Editing a minibinder against a LysR family transcriptional regulator

The target is a LysR family transcriptional regulator from the PVC group, or possibly one domain of it: MLQMTTTLSEVKPKCKLWLTSQTRQSPFGDGKWRLLKAIDQTGSLKAATELLGISYRKAWGDLKNVQTLLGADLIEKHRGGKQGGTTCLTPLGKKWLDAYTNFRSDIDTAMTTAYDKHIKELNTN

The starting binder: MSEVEVFVSEDPSLEDALEGLGLSAEEVIERAREEVRDEGFERYKAFVDLVTDEDNGDQPYIAVTFEEPINGDEDNVRMAQVRFEV

Backbone model:
Amino acid sequence: MLQMTTTLSEVKPKCKLWLTSQTRQSPFGDGKWRLLKAIDQTGSLKAATELLGISYRKAWGDLKNVQTLLGADLIEKHRGGKQGGTTCLTPLGKKWLDAYTNFRSDIDTAMTTAYDKHIKELNTN
Amino acid sequence: MSEVEVFVSEDPSLEDALEGLGLSAEEVIERAREEVRDEGFERYKAFVDLVTDEDNGDQPYIAVTFEEPINGDEDNVRMAQVRFEV
């Protein structure tokens, strides 16, 4: 049936990634990675949340929670004039952003390789 | 006395989550307020939302967030948040 037919060449593998601890709380994952990246790009938590389409209160709470779990700040606020303050990454925040970016890239490469090896061939025949 | 303006999300999933806990929005706010009582919120806004933690397997939680302007400065608010697993 035409409606039931889907070729695997039109699909791509995806995964969600996060790190976990003994307490089952995540100190860091795809969500916080995207948030730190957006903060680094925009210089503002508010602008970052607008870019990502998430609520300011969720982003604030997520950052507070992860910084508590790590025992260190990943962001810092700087007071500004009439345009308000800015938010930037701490040195640790930049290290986490860079490290996770490389981690995610390695996982994406491995996932694509595994998909090509084990799944993609089903669609070509 | 304390002055609070309450904002409860109209998301039906929040109402379902509260019902599953056997708690009203007012009850979760009171529990959250007790947890942060030493922070001295007096004239604040309280927000109740259902939120999904993407970095914890999309686990939902109820977030109670408090916001209060510091010295009346609406551009400089202090915040606190208490989370309740659903």

All structures and binding outcomes here are computed predictions, and none has been measured in an assay.

The first variant is Asp58Ser, and with it the binder is predicted to bind less tightly. Asp58, on the binder's third strand, forms a salt bridge with the target's Lys16, whereas the neutral serine only grazes the target's Ser26. The binder shifts, and its Glu54 and Asp55 pair with Lys16 instead, but Glu54 gives up the target's Arg34 and two backbone hydrogen bonds go. The new pairings apparently do not repay those losses.

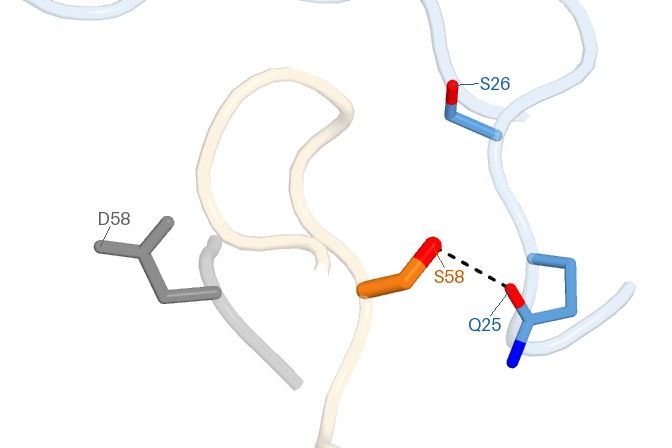
Asp58Ser near the target's Gln25 and Ser26, with the old binder laid onto the new pose, the old side chain gray, the new one orange and target residues blue. Throughout, dashed lines are the polar contacts of just the one model drawn; the discussion ignores those that don't recur across predictions.

The binder with Glu54Lys is predicted to fall far short of the best design so far, still the starting one. Glu54 sits in a loop, resting on the target's Gly31 and pairing with its Arg34. Lysine holds no steady contact, plausibly because it brings positive charge to a basic surface. The pose moves, and the binder's Thr52, Asp55 and Tyr61 each lose a hydrogen bond.

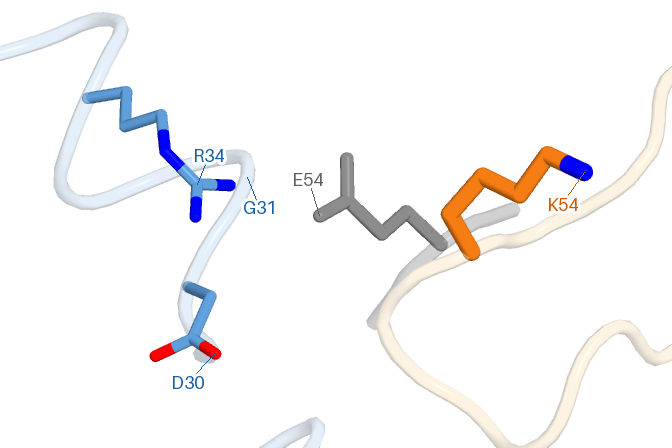
Glu54Lys beside the target's Asp30, Gly31 and Arg34.

Set against the starting design, the Glu54Tyr variant ranks far lower for predicted binding. Its placement is too uncertain for contacts to be read. Tyrosine cannot make the glutamate's salt bridge, and its failure suggests that avoiding a positive charge here is not enough.

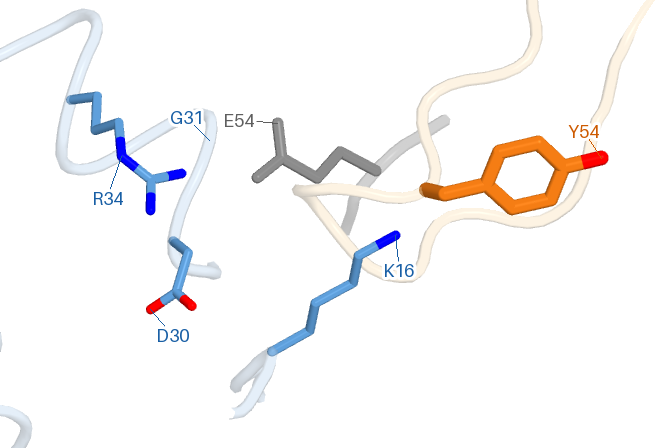
Glu54Tyr with the target's Lys16, Asp30, Gly31 and Arg34.

As far as predicted binding goes, Asp55Ser together with Asp58Ser is detrimental. The binder's Asp55 caps the start of a target helix, hydrogen bonding to the backbone from Gly29 through Lys32 and forming a salt bridge with Lys32. A carboxylate suits the exposed amides at such a helix end. Ser55 keeps only backbone-to-backbone bonds with Asp30 and Gly31, Ser58 again loses the target's Lys16, and the pose shifts. Since Asp58Ser hurts on its own, the cost of Asp55Ser cannot be separated out.

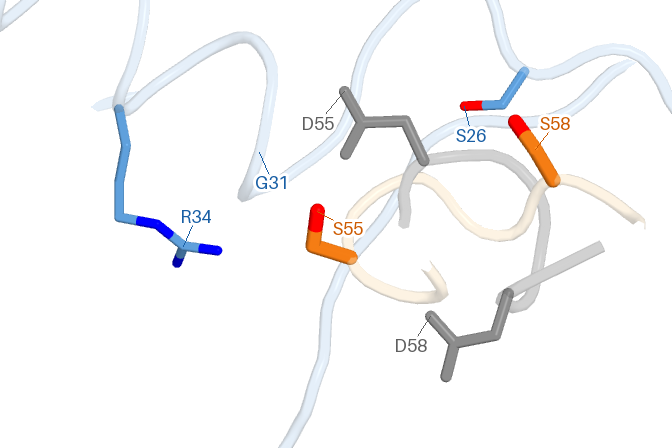
Asp55Ser and Asp58Ser with the target's Ser26, Gly31 and Arg34, the old binder laid onto the new pose.

With Asp53Leu, the binder is expected to bind much less tightly. Asp53, on the second strand, only brushes the target's Lys32, yet with leucine there the binder finds no reliable placement. So light a contact does not explain the loss, though a greasy side chain may sit poorly among the charges nearby.

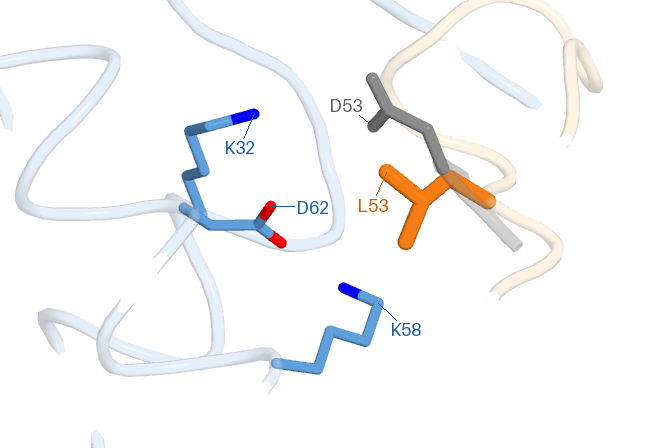
Asp53Leu with the target's Lys32, Lys58 and Asp62.

The binder with Asp49Glu and Gly57Asp is predicted to outbind the starting design. On the second strand, Asp49 hardly reaches the target's Arg57, while glutamate, one carbon longer, forms a salt bridge with it. In the binder's loop, Asp57 lies against the target's Trp18, which glycine only skimmed. The binder's Arg83 also gains a hydrogen bond to the backbone of the target's Lys58. Either edit could be responsible, and both are carried forward in the new best design so far.

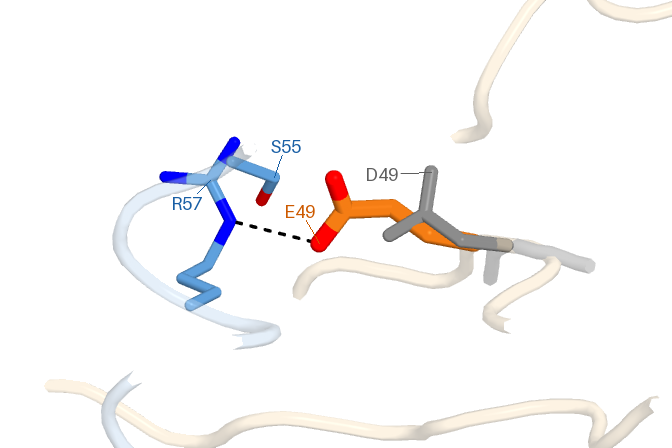
Asp49Glu beside the target's Ser55 and Arg57.

Compared with this new best design, the Glu54Lys variant ranks far lower for modelled binding. The salt bridge to the target's Arg34 again disappears, lysine finds no lasting partner, and the binder's Thr52, Asp55 and Arg83 lose hydrogen bonds. The added contacts elsewhere evidently do not cushion a charge reversal in this loop.

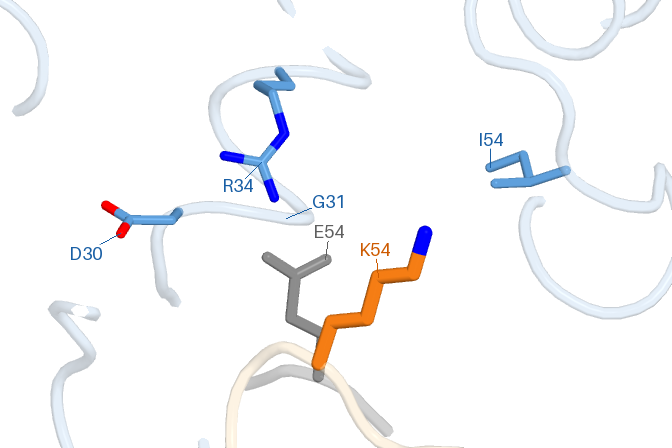
Glu54Lys with the target's Asp30, Gly31, Arg34 and Ile54.

For predicted binding, Asn56Ser is strongly detrimental. The binder's Asn56 makes only glancing contact with the target's Trp18 and Arg24, and serine actually settles against Trp18. But the surrounding contacts rearrange. The binder's Glu54 trades the target's Arg34 for a backbone bond to Lys16, and its Thr52 and Asp55 lose backbone bonds, while its Asp58 picks up the target's Gln25 and Ser26. Asparagine may matter more for shaping the loop than for anything it touches.

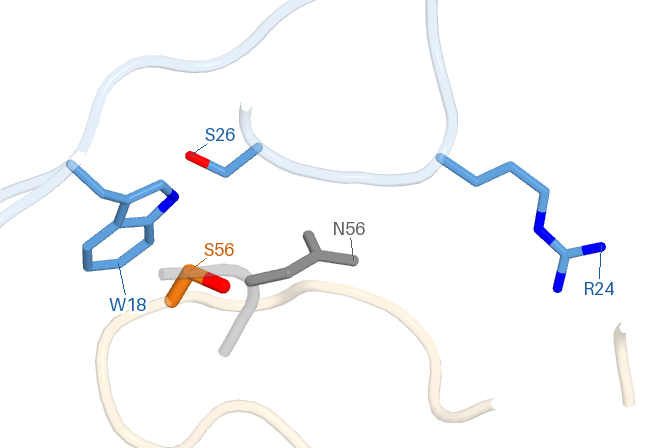
Asn56Ser near the target's Trp18, Arg24 and Ser26.

With Glu67Ser, the binder is predicted to bind about as tightly as before, and the edit is not kept. Glu67, on the third strand, forms a salt bridge with the target's Arg57, and serine makes no steady contact. The binder's Met79 gains contact with that arginine, while its Arg83 loosens from the target's helix. The bridge may be dispensable because the binder's Glu49 already offers Arg57 a carboxylate.

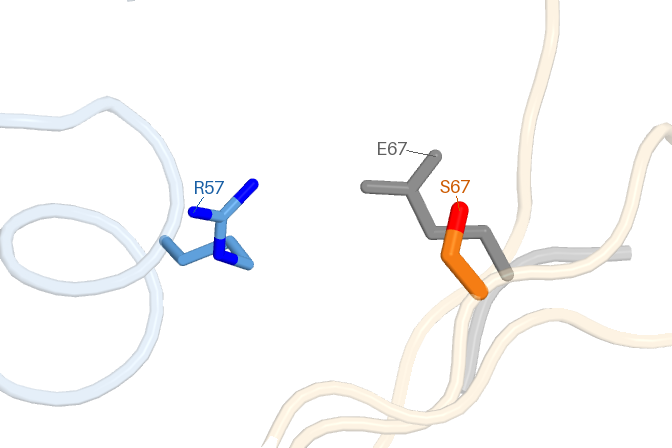
Glu67Ser and the target's Arg57.

The binder with Val51Tyr is predicted to outbind the best design so far. Valine, on the second strand, touches only the target's Lys58. Tyrosine keeps that contact and extends to the target's Ser55, lying against it and making a hydrogen bond. The binder's Met79 also gains contact with the target's Arg57, though its Thr52 and Arg83 lose their bonds to Lys58 and its Asp53 loses a salt bridge with Lys32. A large ring with a polar tip seems to fill this spot well enough to outweigh those losses, and Tyr51 is carried forward.

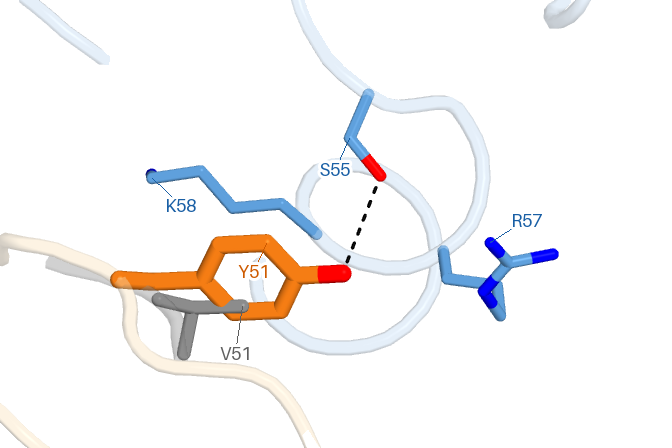
Val51Tyr with the target's Ser55, Arg57 and Lys58.

Benchmarked against the design carrying Tyr51, the Thr52Ser variant ranks about equally for predicted binding. Either side chain at this second-strand position only grazes the target's Lys58, so the threonine's methyl group appears to add little. The edit is not kept.

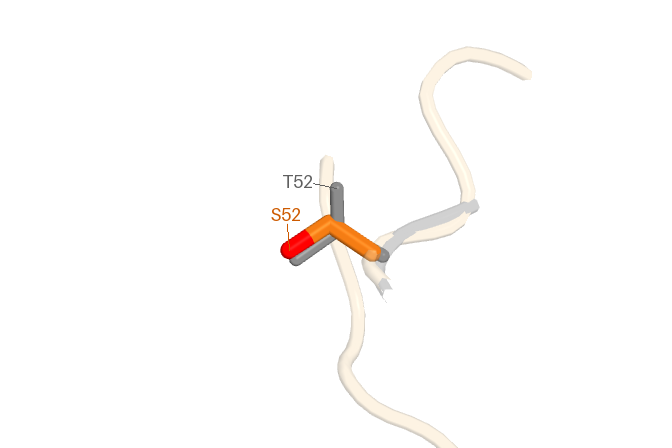
Thr52Ser, with no target residue close enough to be drawn.

As far as modelled binding goes, Asp55Asn with Glu67Leu is very detrimental. Asparagine is nearly the same shape as aspartate but uncharged, and it loses the whole hydrogen bond network at the target's helix end, along with the Lys32 salt bridge, merely resting on Trp18 and Gly29. Leu67 drops the bridge to the target's Arg57. Serine was tolerated at 67 earlier, so the lost cap is the likelier cause, although leucine may carry its own cost.

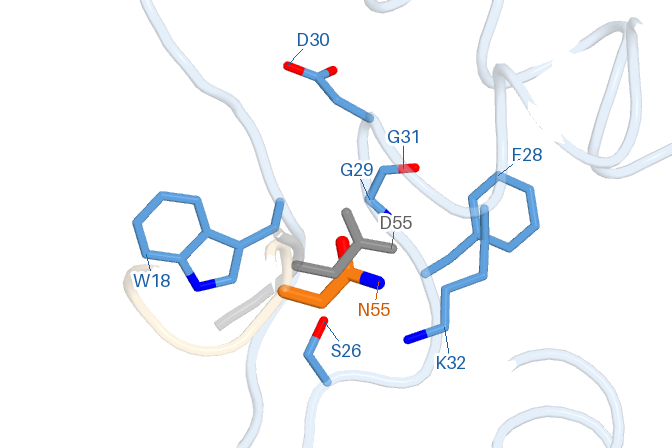
Asp55Asn with the target's Trp18, Ser26 and Phe28 through Lys32.

With Asn56Trp and Met79Phe, the binder is expected to bind less tightly. Despite its bulk, tryptophan engages the target's Trp18 and Arg24 no more than asparagine does. On the binder's fourth strand, flexible Met79 lies across the target's Tyr56, Arg57 and Trp60, while the rigid phenylalanine keeps the two aromatics but misses the arginine. Either edit might account for the decline.

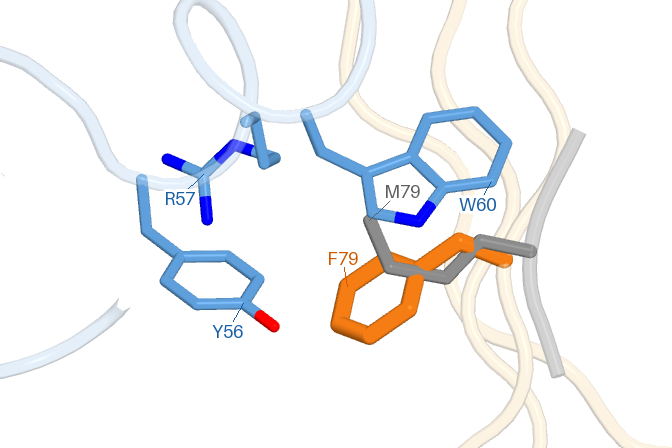
Met79Phe against the target's Tyr56, Arg57 and Trp60.

The binder with Glu54Lys and Met79Phe is predicted to underperform the best design so far. Phe79 again misses the target's Arg57, and Lys54 loses the glutamate's contact with the target's Gly31. Glu54 has no Arg34 salt bridge to lose in this background, so its value may lie partly in its general charge or its fit in the loop. Both edits are paired with a decline once more, but phenylalanine has not been tested alone.

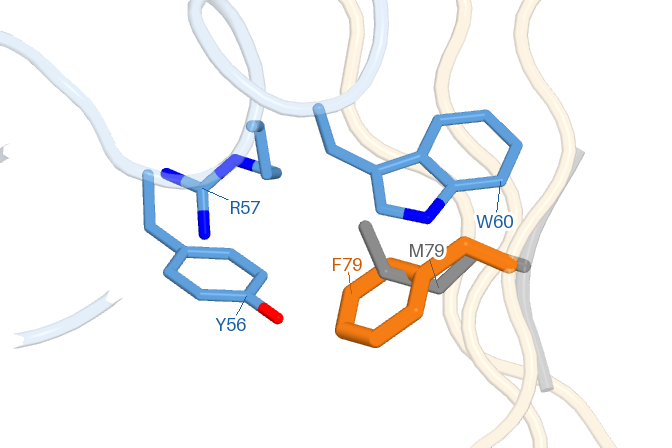
Met79Phe, from the variant that also carries Glu54Lys, with the target's Tyr56, Arg57 and Trp60.

Against the best design so far, the variant with Asp53His and Arg83Met ranks about the same for predicted binding. Histidine makes no steady contact, yet the complex holds, in contrast to the earlier leucine at 53. On the fourth strand, Arg83 hydrogen bonds to the backbone of the target's Gly61 and pairs with its Asp62. Methionine exchanges these for contact with the target's Asn65, and the binder's Thr52 regains its backbone bond to Lys58. The changes may offset one another, and neither is kept.

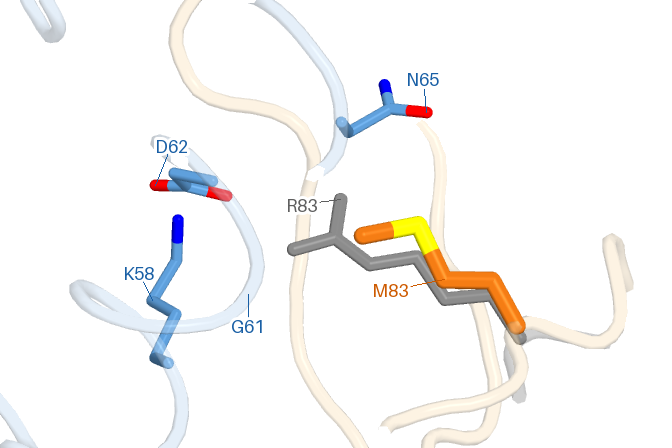
Arg83Met with the target's Lys58, Gly61, Asp62 and Asn65.

For predicted binding, Glu49Asp with Asp58Phe is roughly neutral. Asp49 does reach the target's Arg57 this time, so the longer glutamate is not always needed for that bridge. Phe58 replaces the salt bridge to the target's Lys16 with packing against Lys16 and Trp18, which may compensate in a way that serine could not. The binder's Tyr51 loses the target's Ser55, and its Asp53 gains a bridge to Lys58 but comes near the like-charged Asp62. These edits are not kept either.

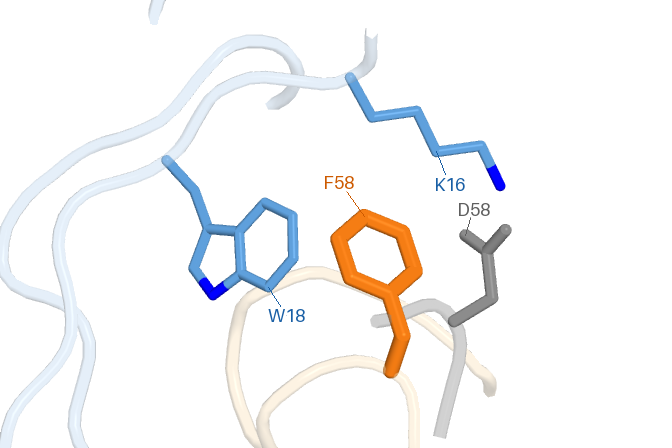
Asp58Phe beside the target's Lys16 and Trp18.

With Asn76Ser, the binder is predicted to bind about as tightly. This loop asparagine only skims the target's Arg79, and serine has no steady contact, so there is probably little to lose. The best design so far stands.

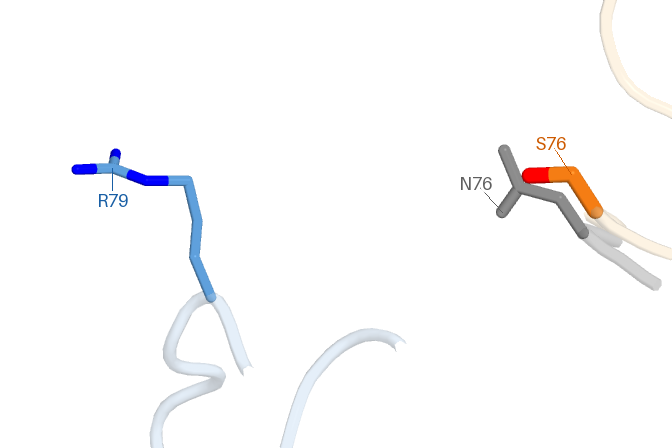
Asn76Ser near the target's Arg79.

The best design overall carries Asp49Glu, Val51Tyr and Gly57Asp. It is predicted to bind far better than the starting design, with a confidently modelled interface.

Its sequence: MSEVEVFVSEDPSLEDALEGLGLSAEEVIERAREEVRDEGFERYKAFVELYTDEDNDDQPYIAVTFEEPINGDEDNVRMAQVRFEV

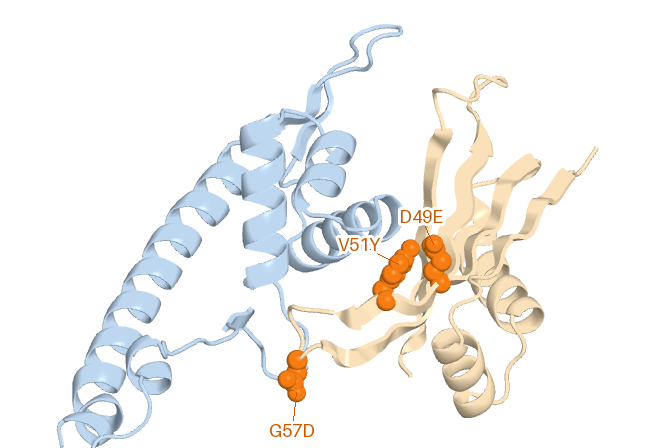
The final complex, with the target pale blue, the binder pale orange and the side chains that differ from the start as orange spheres.

The predictions favor a binder that meets this basic surface with an acidic loop. They want aspartate at binder position 55 to cap the target's helix at Gly29 through Lys32, glutamate at 54 and asparagine at 56. The binder's Asp57 lies on the target's Trp18, and position 58 seems to need a side chain that engages the target's Lys16, through aspartate's charge or perhaps an aromatic ring.

Along the binder's strands, they favor tyrosine at 51 against the target's Ser55 and Lys58, and a carboxylate at 49 for the target's Arg57, which the binder's Phe47 and Thr65 also contact. Methionine at 79 and the unedited Gln81 cover the target's Trp60 and its neighbors. Positions 52, 67, 76 and 83 look more forgiving. The predictions argue against lysine or tyrosine at 54, leucine at 53, serine at 56 or 58 and, less certainly, a neutral residue at 55 or phenylalanine at 79.